# Designing a nanobody against a polyketide cyclase/dehydrase

The target is a polyketide cyclase/dehydrase, possibly one domain of a larger protein. The site of interest is a patch of β-strands and neighbouring loops.

Target sequence: MASIHREVLIDAPPEQVWDAARDIGALHTRLVPGFVVATLLEEGARVVTFGNGMVVREPILDVSDERRRIAWGAEGTPMTHYSASFQVIAENGRTRGVWIADLLPNAMAPQVAAMMEEGLAAMKKAMESNRGS

Starting binder, a 119-residue nanobody: QGQLVESGGGLVQPGGSLRLSCADAGSTFSKNVMAWYRQAPGKERELVARIDVLGYPFYADFVKGRFTISRDNAKSTLYLQMNSLKPEDTAMYYCARIEIEPNTPDYYWGQGTRVTVSA

Structure prediction before any mutation:
Amino acid sequence: MASIHREVLIDAPPEQVWDAARDIGALHTRLVPGFVVATLLEEGARVVTFGNGMVVREPILDVSDERRRIAWGAEGTPMTHYSASFQVIAENGRTRGVWIADLLPNAMAPQVAAMMEEGLAAMKKAMESNRGS
Amino acid sequence: QGQLVESGGGLVQPGGSLRLSCADAGSTFSKNVMAWYRQAPGKERELVARIDVLGYPFYADFVKGRFTISRDNAKSTLYLQMNSLKPEDTAMYYCARIEIEPNTPDYYWGQGTRVTVSA
Repeated sequence: MASIHREVLIDAPPEQVWDAARDIGALHTRLVPGFVVATLLEEGARVVTFGNGMVVREPILDVSDERRRIAWGAEGTPMTHYSASFQVIAENGRTRGVWIADLLPNAMAPQVAAMMEEGLAAMKKAMESNRGS
Repeated sequence: QGQLVESGGGLVQPGGSLRLSCADAGSTFSKNVMAWYRQAPGKERELVARIDVLGYPFYADFVKGRFTISRDNAKSTLYLQMNSLKPEDTAMYYCARIEIEPNTPDYYWGQGTRVTVSA
């Protein structure tokens, strides 16, 4: 199993970033516009369409306001296992966003890592554009 | 919507196989998510399978490995290979083109092809 860890420093208040992250149906408008182009809610899951046309059903595994952490799975992909989390950590009035993904097969890891980097870049752009609004 | 035409339905015995086809006369087949839905008498229309733009499939739980969705972008044609058919699979089968819009996808439906599984 591959484990991928990626971080981003966002010049925005952590409560503002978490508020966007916990809004699970608004990926395409709030947290990661452009990286995600549509989000549809289902019972216990979200169906996410990425900018490249990939469609993934993401079961929501946990949402913790206390930890500022959300965890989800993935269905409808070539992966046989996927579990990911995103956590907002306060850092000197800024936000450290931590995205961890554990997956099989290991061969998918380079593609997933590249998508995670794109997602974190979109997140940084969106959150920093909206700070002070 | 007259741009999606299903074919390949028919009467088959339990355990038999059918291959459904859906021809999309529109110009956007390769850019859209495609799906098969079914509706049995007295039931709601339900997803059978979908296939995204990259060719990654998703199947409803009741499929249990018996059906295979595929797409041929060169022919603008969607397929459903149905094996190990059961009487419970008896339904009208619909092709759908799903055009992604923020918050609410636009569904374009064919007229359907009937599948009947009986002894």

The target's strands contribute V37, A38, V47, T49, G53, M54, V55 and R57 to the site, and its loops add H28, G51, N52, G76 and P78. Numbering runs sequentially along each chain, without an antibody scheme.

All structures and binding outcomes here are computed, and none has been tested by experiment. Each mutant is made from, and compared with, the best design so far, called the template.

## T104G

Binder T104, in the CDR3 loop, becomes glycine. The starting design cannot be placed reliably on the target, so its contacts are unknown. Is this mutant predicted to bind worse than the template?

Result: Yes, worse. Its placement is also uncertain. Glycine may make the loop more flexible, but there are no contacts to support that explanation.

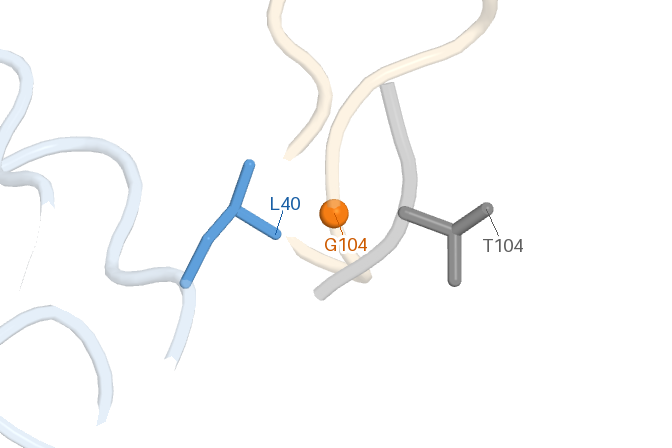
T104G is shown with the old side chain in gray, the new residue in orange and target L40 in blue. Throughout, dashed lines are the polar contacts of just the one model drawn; some don't hold up in repeat predictions, and the text doesn't count them.

## V33I

In the binder's CDR1, V33, whose partners are unknown, grows by one carbon to isoleucine. What is the net effect on modelled binding?

Result: A net loss. No dependable complex emerges, so the cause stays open, and the template keeps valine.

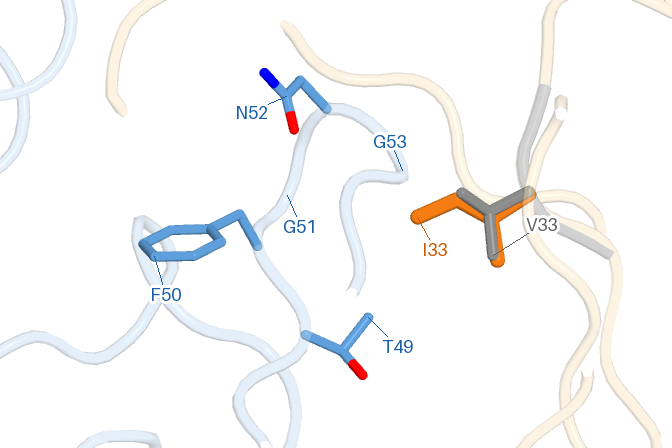
V33I is shown near target T49 through G53, with the old binder laid onto the new pose.

## Y56M

Binder Y56, a CDR2 residue with no assignable contacts, trades its aromatic ring for flexible methionine. Is the binder predicted to improve?

Result: It appears not; modelled binding worsens. The ring may offer a useful packing surface, though the mutant's position is too uncertain to tell.

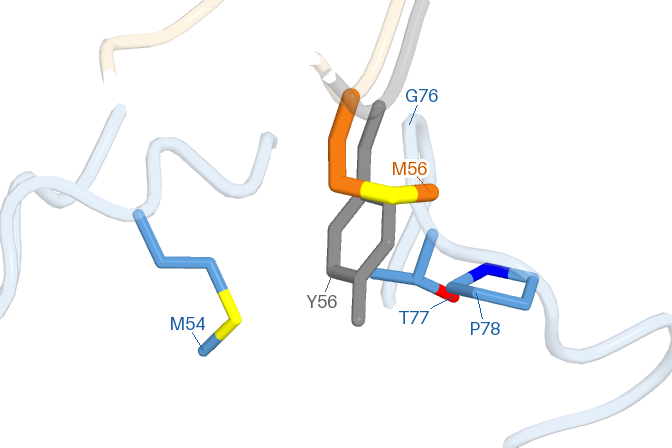
Y56M appears with target M54, G76, T77 and P78.

## P57S

Next door in CDR2, binder P57, likewise without known partners, becomes serine. How should this mutant rank against the template in predicted binding?

Result: About level with it. The binding geometry remains unresolved. Releasing proline's backbone restraint seems to matter little here, and the template is unchanged.

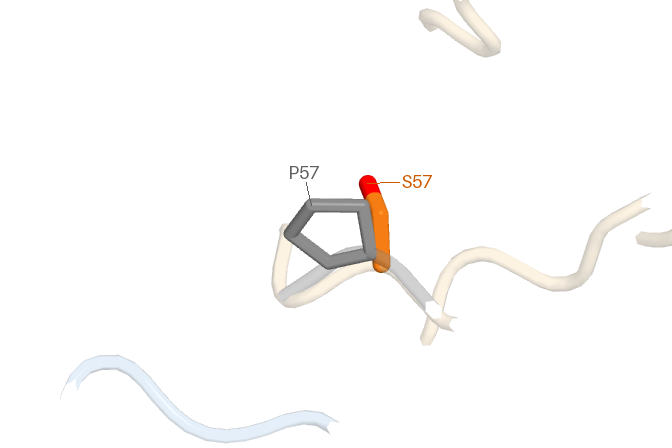
P57S is shown with no target residue close enough to draw.

## R50E

Replacing binder R50 with glutamate reverses a charge in CDR2, where the arginine's contacts are undetermined. Does this reduce predicted affinity?

Result: Yes, predicted affinity seems to decrease. Without a trustworthy complex, we cannot separate the effect of charge from that of shape. Arginine stays.

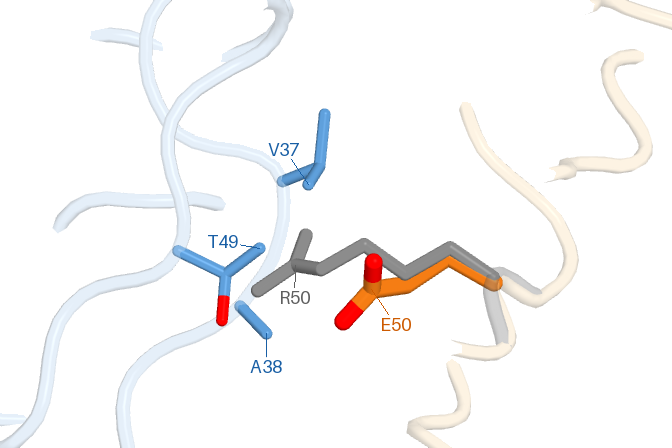
R50E is shown near target V37, A38 and T49, with the old binder laid onto the new pose.

## V33I and L54F

The binder's CDR1 replacement V33I returns, joined by L54F, which puts an aromatic ring in CDR2. Neither original residue has established contacts. Is this mutant expected to bind worse than the template?

Result: No, it is predicted to bind better, and it becomes the template. The complex is now modelled with confidence: binder I33 rests against target V55, and binder F54 lies against target N52 and M54.

Since V33I alone is unfavourable, the phenylalanine appears to make the difference, perhaps because its broad face suits the target's nonpolar methionine. Whether isoleucine helps in its company is unresolved, but both replacements carry forward.

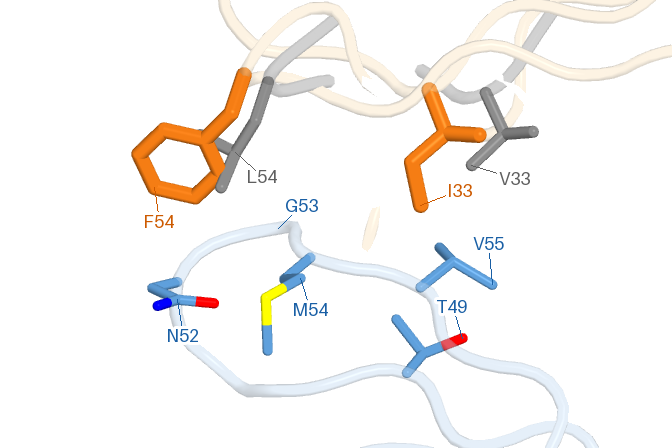
V33I and L54F appear with target T49, N52, G53, M54 and V55.

## D52F and V53L

In CDR2, binder D52 touches target M54 and V55 and hydrogen-bonds to the V55 backbone. Binder V53 sits against target G53, their backbones joined by a hydrogen bond. What is the predicted net effect of replacing D52 with phenylalanine and V53 with leucine?

Result: A large net loss in modelled binding, and the mutant no longer has a reliable placement. Phenylalanine's side chain cannot hydrogen-bond as aspartate's can, and extra bulk at either position might push the backbones apart. Neither replacement can be blamed individually, and both are dropped.

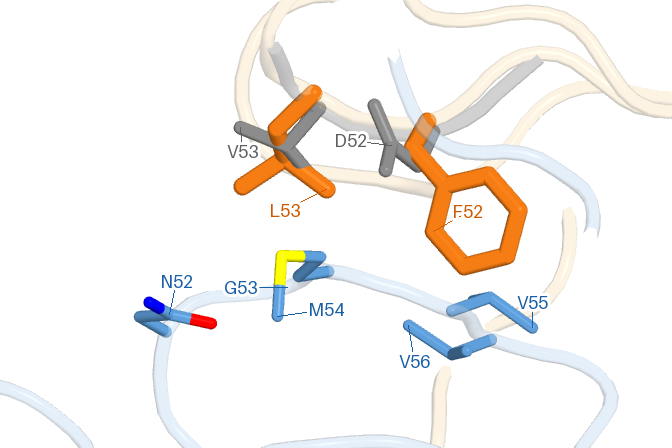
D52F and V53L are shown near target N52 through V56, with the mutant laid onto the earlier design's pose.

## I100T

Binder I100, in CDR3, only grazes target V37 and G53. Threonine keeps its branching but is smaller and more polar. Do the predictions show the binder improved by I100T?

Result: It appears not; predicted binding worsens, and the placement becomes uncertain. Even a glancing contact may favour a nonpolar side chain beside the target's valine, or isoleucine may support its own loop. I100 stays.

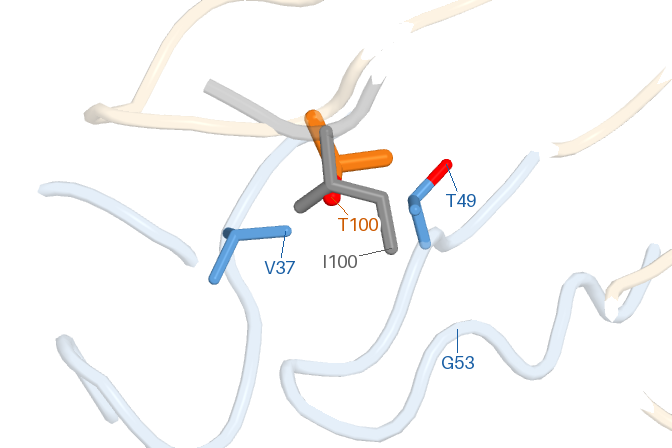
I100T appears with target V37, T49 and G53.

## F54L and F58Y

Two binder CDR2 phenylalanines change. F54, which contacts target N52 and M54, reverts to leucine, while F58, which contacts target R57 and G76, becomes tyrosine. Where should this mutant rank in predicted binding?

Result: Below the template, which is retained. The model is too uncertain to assign new contacts. Losing the ring at binder position 54 is a plausible cause, though this pair alone cannot establish it.

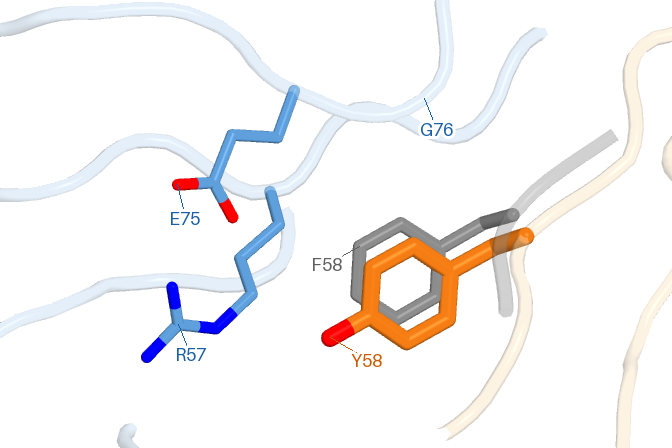
The F58Y replacement of this pair appears with target R57, E75 and G76.

## F58Y

Now binder F58, lying against target R57 and G76, gains tyrosine's hydroxyl group while binder F54 stays in place. Does this reduce predicted affinity?

Result: No, predicted affinity seems to increase, and Y58 enters the template. It still contacts target R57 but no longer G76. A more polar ring may suit the charged arginine, although no new hydrogen bond appears and the contacts do not explain the gain.

This mutant differs from the preceding one only at binder position 54, so that earlier loss can be traced to F54L.

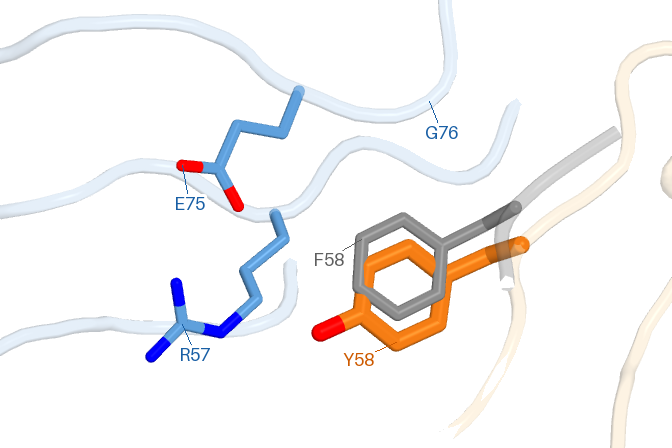
F58Y alone appears with target R57, E75 and G76.

## P105L

Binder P105, in CDR3, rests on target V37 and A38. Leucine replaces its compact ring with a longer, branched side chain. Is this mutant predicted to bind worse than the template?

Result: No, its modelled binding is far better, and it becomes the template. Binder L105 keeps the contact with target A38 and exchanges V37 for T49. Leucine probably reaches farther across the strands, where the methyl groups of alanine and threonine offer nonpolar surface. Removing proline may also let the loop settle more comfortably.

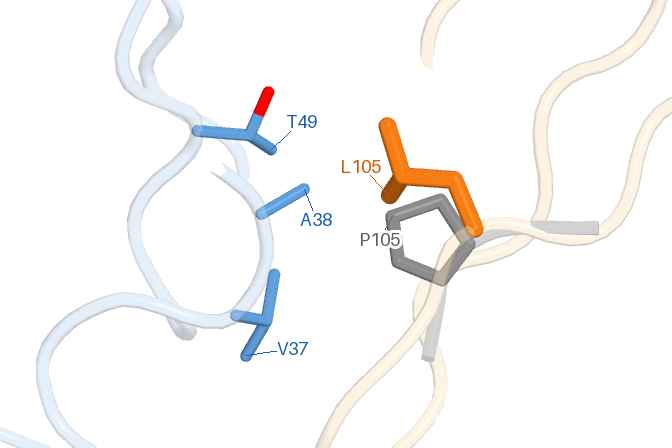
P105L appears with target V37, A38 and T49.

## F54Q and L105M

Binder F54 now covers target N52, G53 and M54 from CDR2, while binder L105 meets target A38 and T49 from CDR3. What is the expected net effect of glutamine at 54 and methionine at 105?

Result: A large net loss in predicted binding, with no credible arrangement of the complex. Glutamine substitutes a polar amide for the aromatic face, and methionine is more flexible than leucine. Either could weaken packing, and their shares cannot be separated. The template stands.

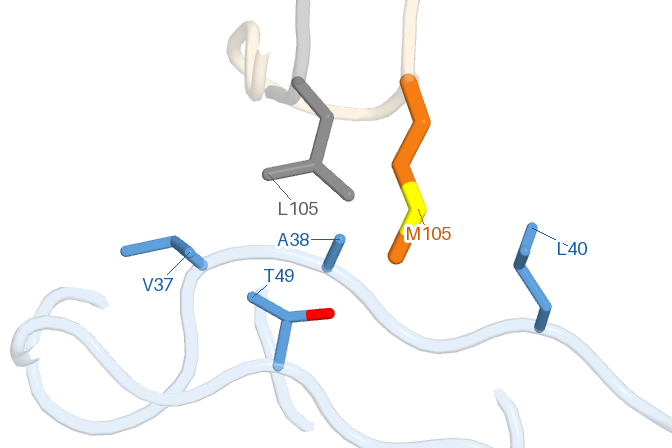
The L105M replacement of this pair appears with target V37, A38, L40 and T49.

## R50S

In CDR2, binder R50 leans against target V55. Is the binder predicted to improve when this long side chain shrinks to serine?

Result: It appears not; modelled binding worsens sharply, and the binder loses its well-defined position. Arginine's hydrocarbon stem may cover the target valine in a way serine cannot. That fits the earlier loss with glutamate, also shorter, although both replacements remove a positive charge too. R50 is kept.

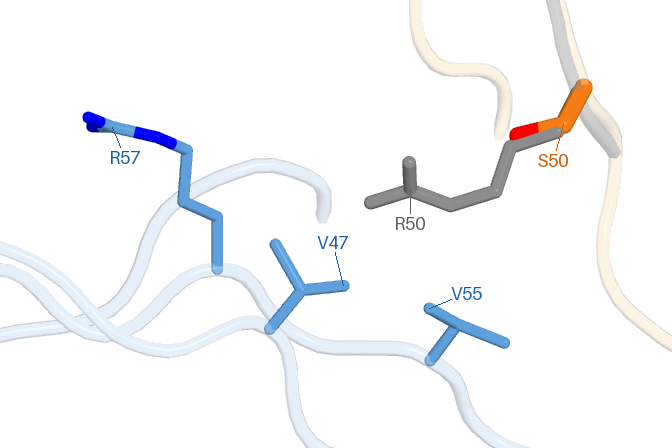
R50S is shown near target V47, V55 and R57, with the mutant laid onto the earlier design's pose.

## I33L

Binder I33, in CDR1, also touches target V55. Leucine has the same size but branches farther from the backbone. How should I33L rank in predicted binding?

Result: Below the template, so isoleucine remains. Binder L33 still touches target V55 and also reaches G53, so the contacts alone do not explain the loss. Isoleucine's shape may fit better here. Touching more of the target need not mean fitting it better.

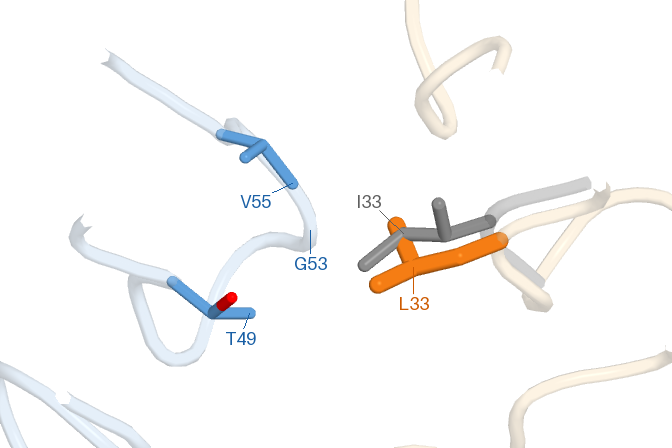
I33L appears with target T49, G53 and V55.

## Y58F and I100L

Binder Y58, the CDR2 ring against target R57, reverts to phenylalanine. Binder I100, in CDR3 and now resting on target V37, becomes leucine. Does the pair reduce predicted affinity?

Result: No, predicted affinity seems steady, and the template is unchanged. Binder F58 retains target R57, while binder L100 touches target V37, T49, G51 and G53. The replacements may each matter little, or their effects may cancel.

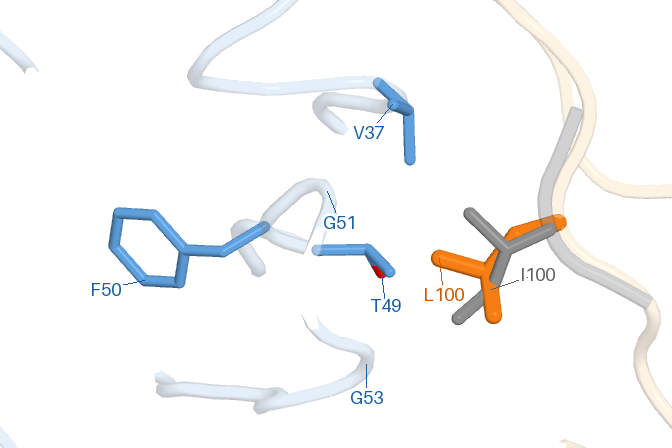
The I100L replacement of this pair appears with target V37, T49, F50, G51 and G53.

## I100L

Binder I100, against target V37, becomes leucine while binder Y58 is retained. Is this mutant expected to bind worse than the template?

Result: No, their predicted binding is comparable, and isoleucine stays. Binder L100 contacts target V37, T49 and G53 without evident benefit, suggesting that either nonpolar side chain suffices. Since the preceding pair is also about level, tyrosine's advantage at binder position 58 may depend on the surrounding sequence.

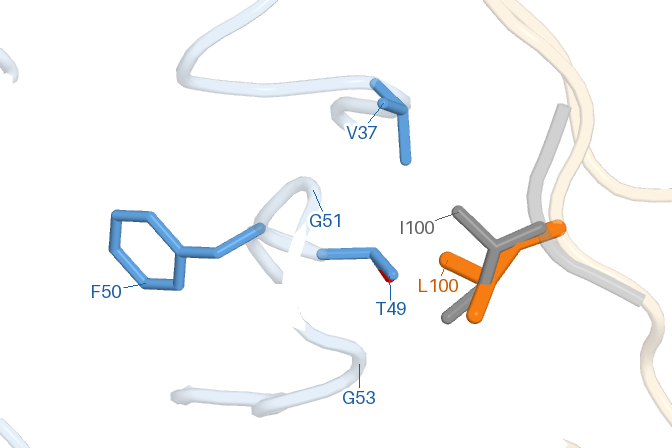
I100L alone appears with target V37, T49, F50, G51 and G53.

## V33I, L54F, F58Y and P105L together

The best design carries these four replacements. It is predicted to bind far better than the start, with a confidently modelled interface.

Final sequence: QGQLVESGGGLVQPGGSLRLSCADAGSTFSKNIMAWYRQAPGKERELVARIDVFGYPYYADFVKGRFTISRDNAKSTLYLQMNSLKPEDTAMYYCARIEIEPNTLDYYWGQGTRVTVSA

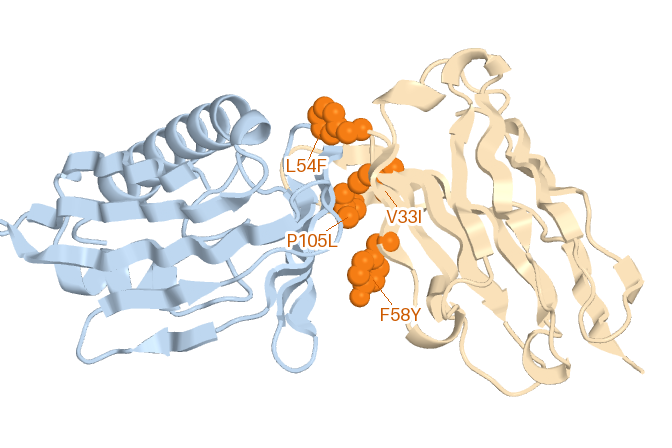
The whole complex shows the target in pale blue and the binder in pale orange, with the side chains from V33I, L54F, F58Y and P105L as orange spheres.

What, then, does this target want from a binder? The predictions favour backbone hydrogen bonding surrounded by well-fitted side chains. Binder D52 and V53 bond to the backbones of target V55 and G53, respectively, while binder I33 and the long R50 cover target V55.

Aromatic rings are favoured along CDR2: binder F54 over target N52, G53 and M54, binder Y56 against target P78, and binder Y58 against target R57, where phenylalanine is sometimes comparable. In CDR3, the models favour leucine at 105 against target A38 and T49, and isoleucine or leucine at 100 against target V37.

On the binder, the predictions argue against enlarging 52 and 53 together, shortening R50, giving up the ring at 54, or placing leucine at 33 or polar threonine at 100. They also disfavour methionine at 56 and glycine at 104, though that evidence comes only from the starting design.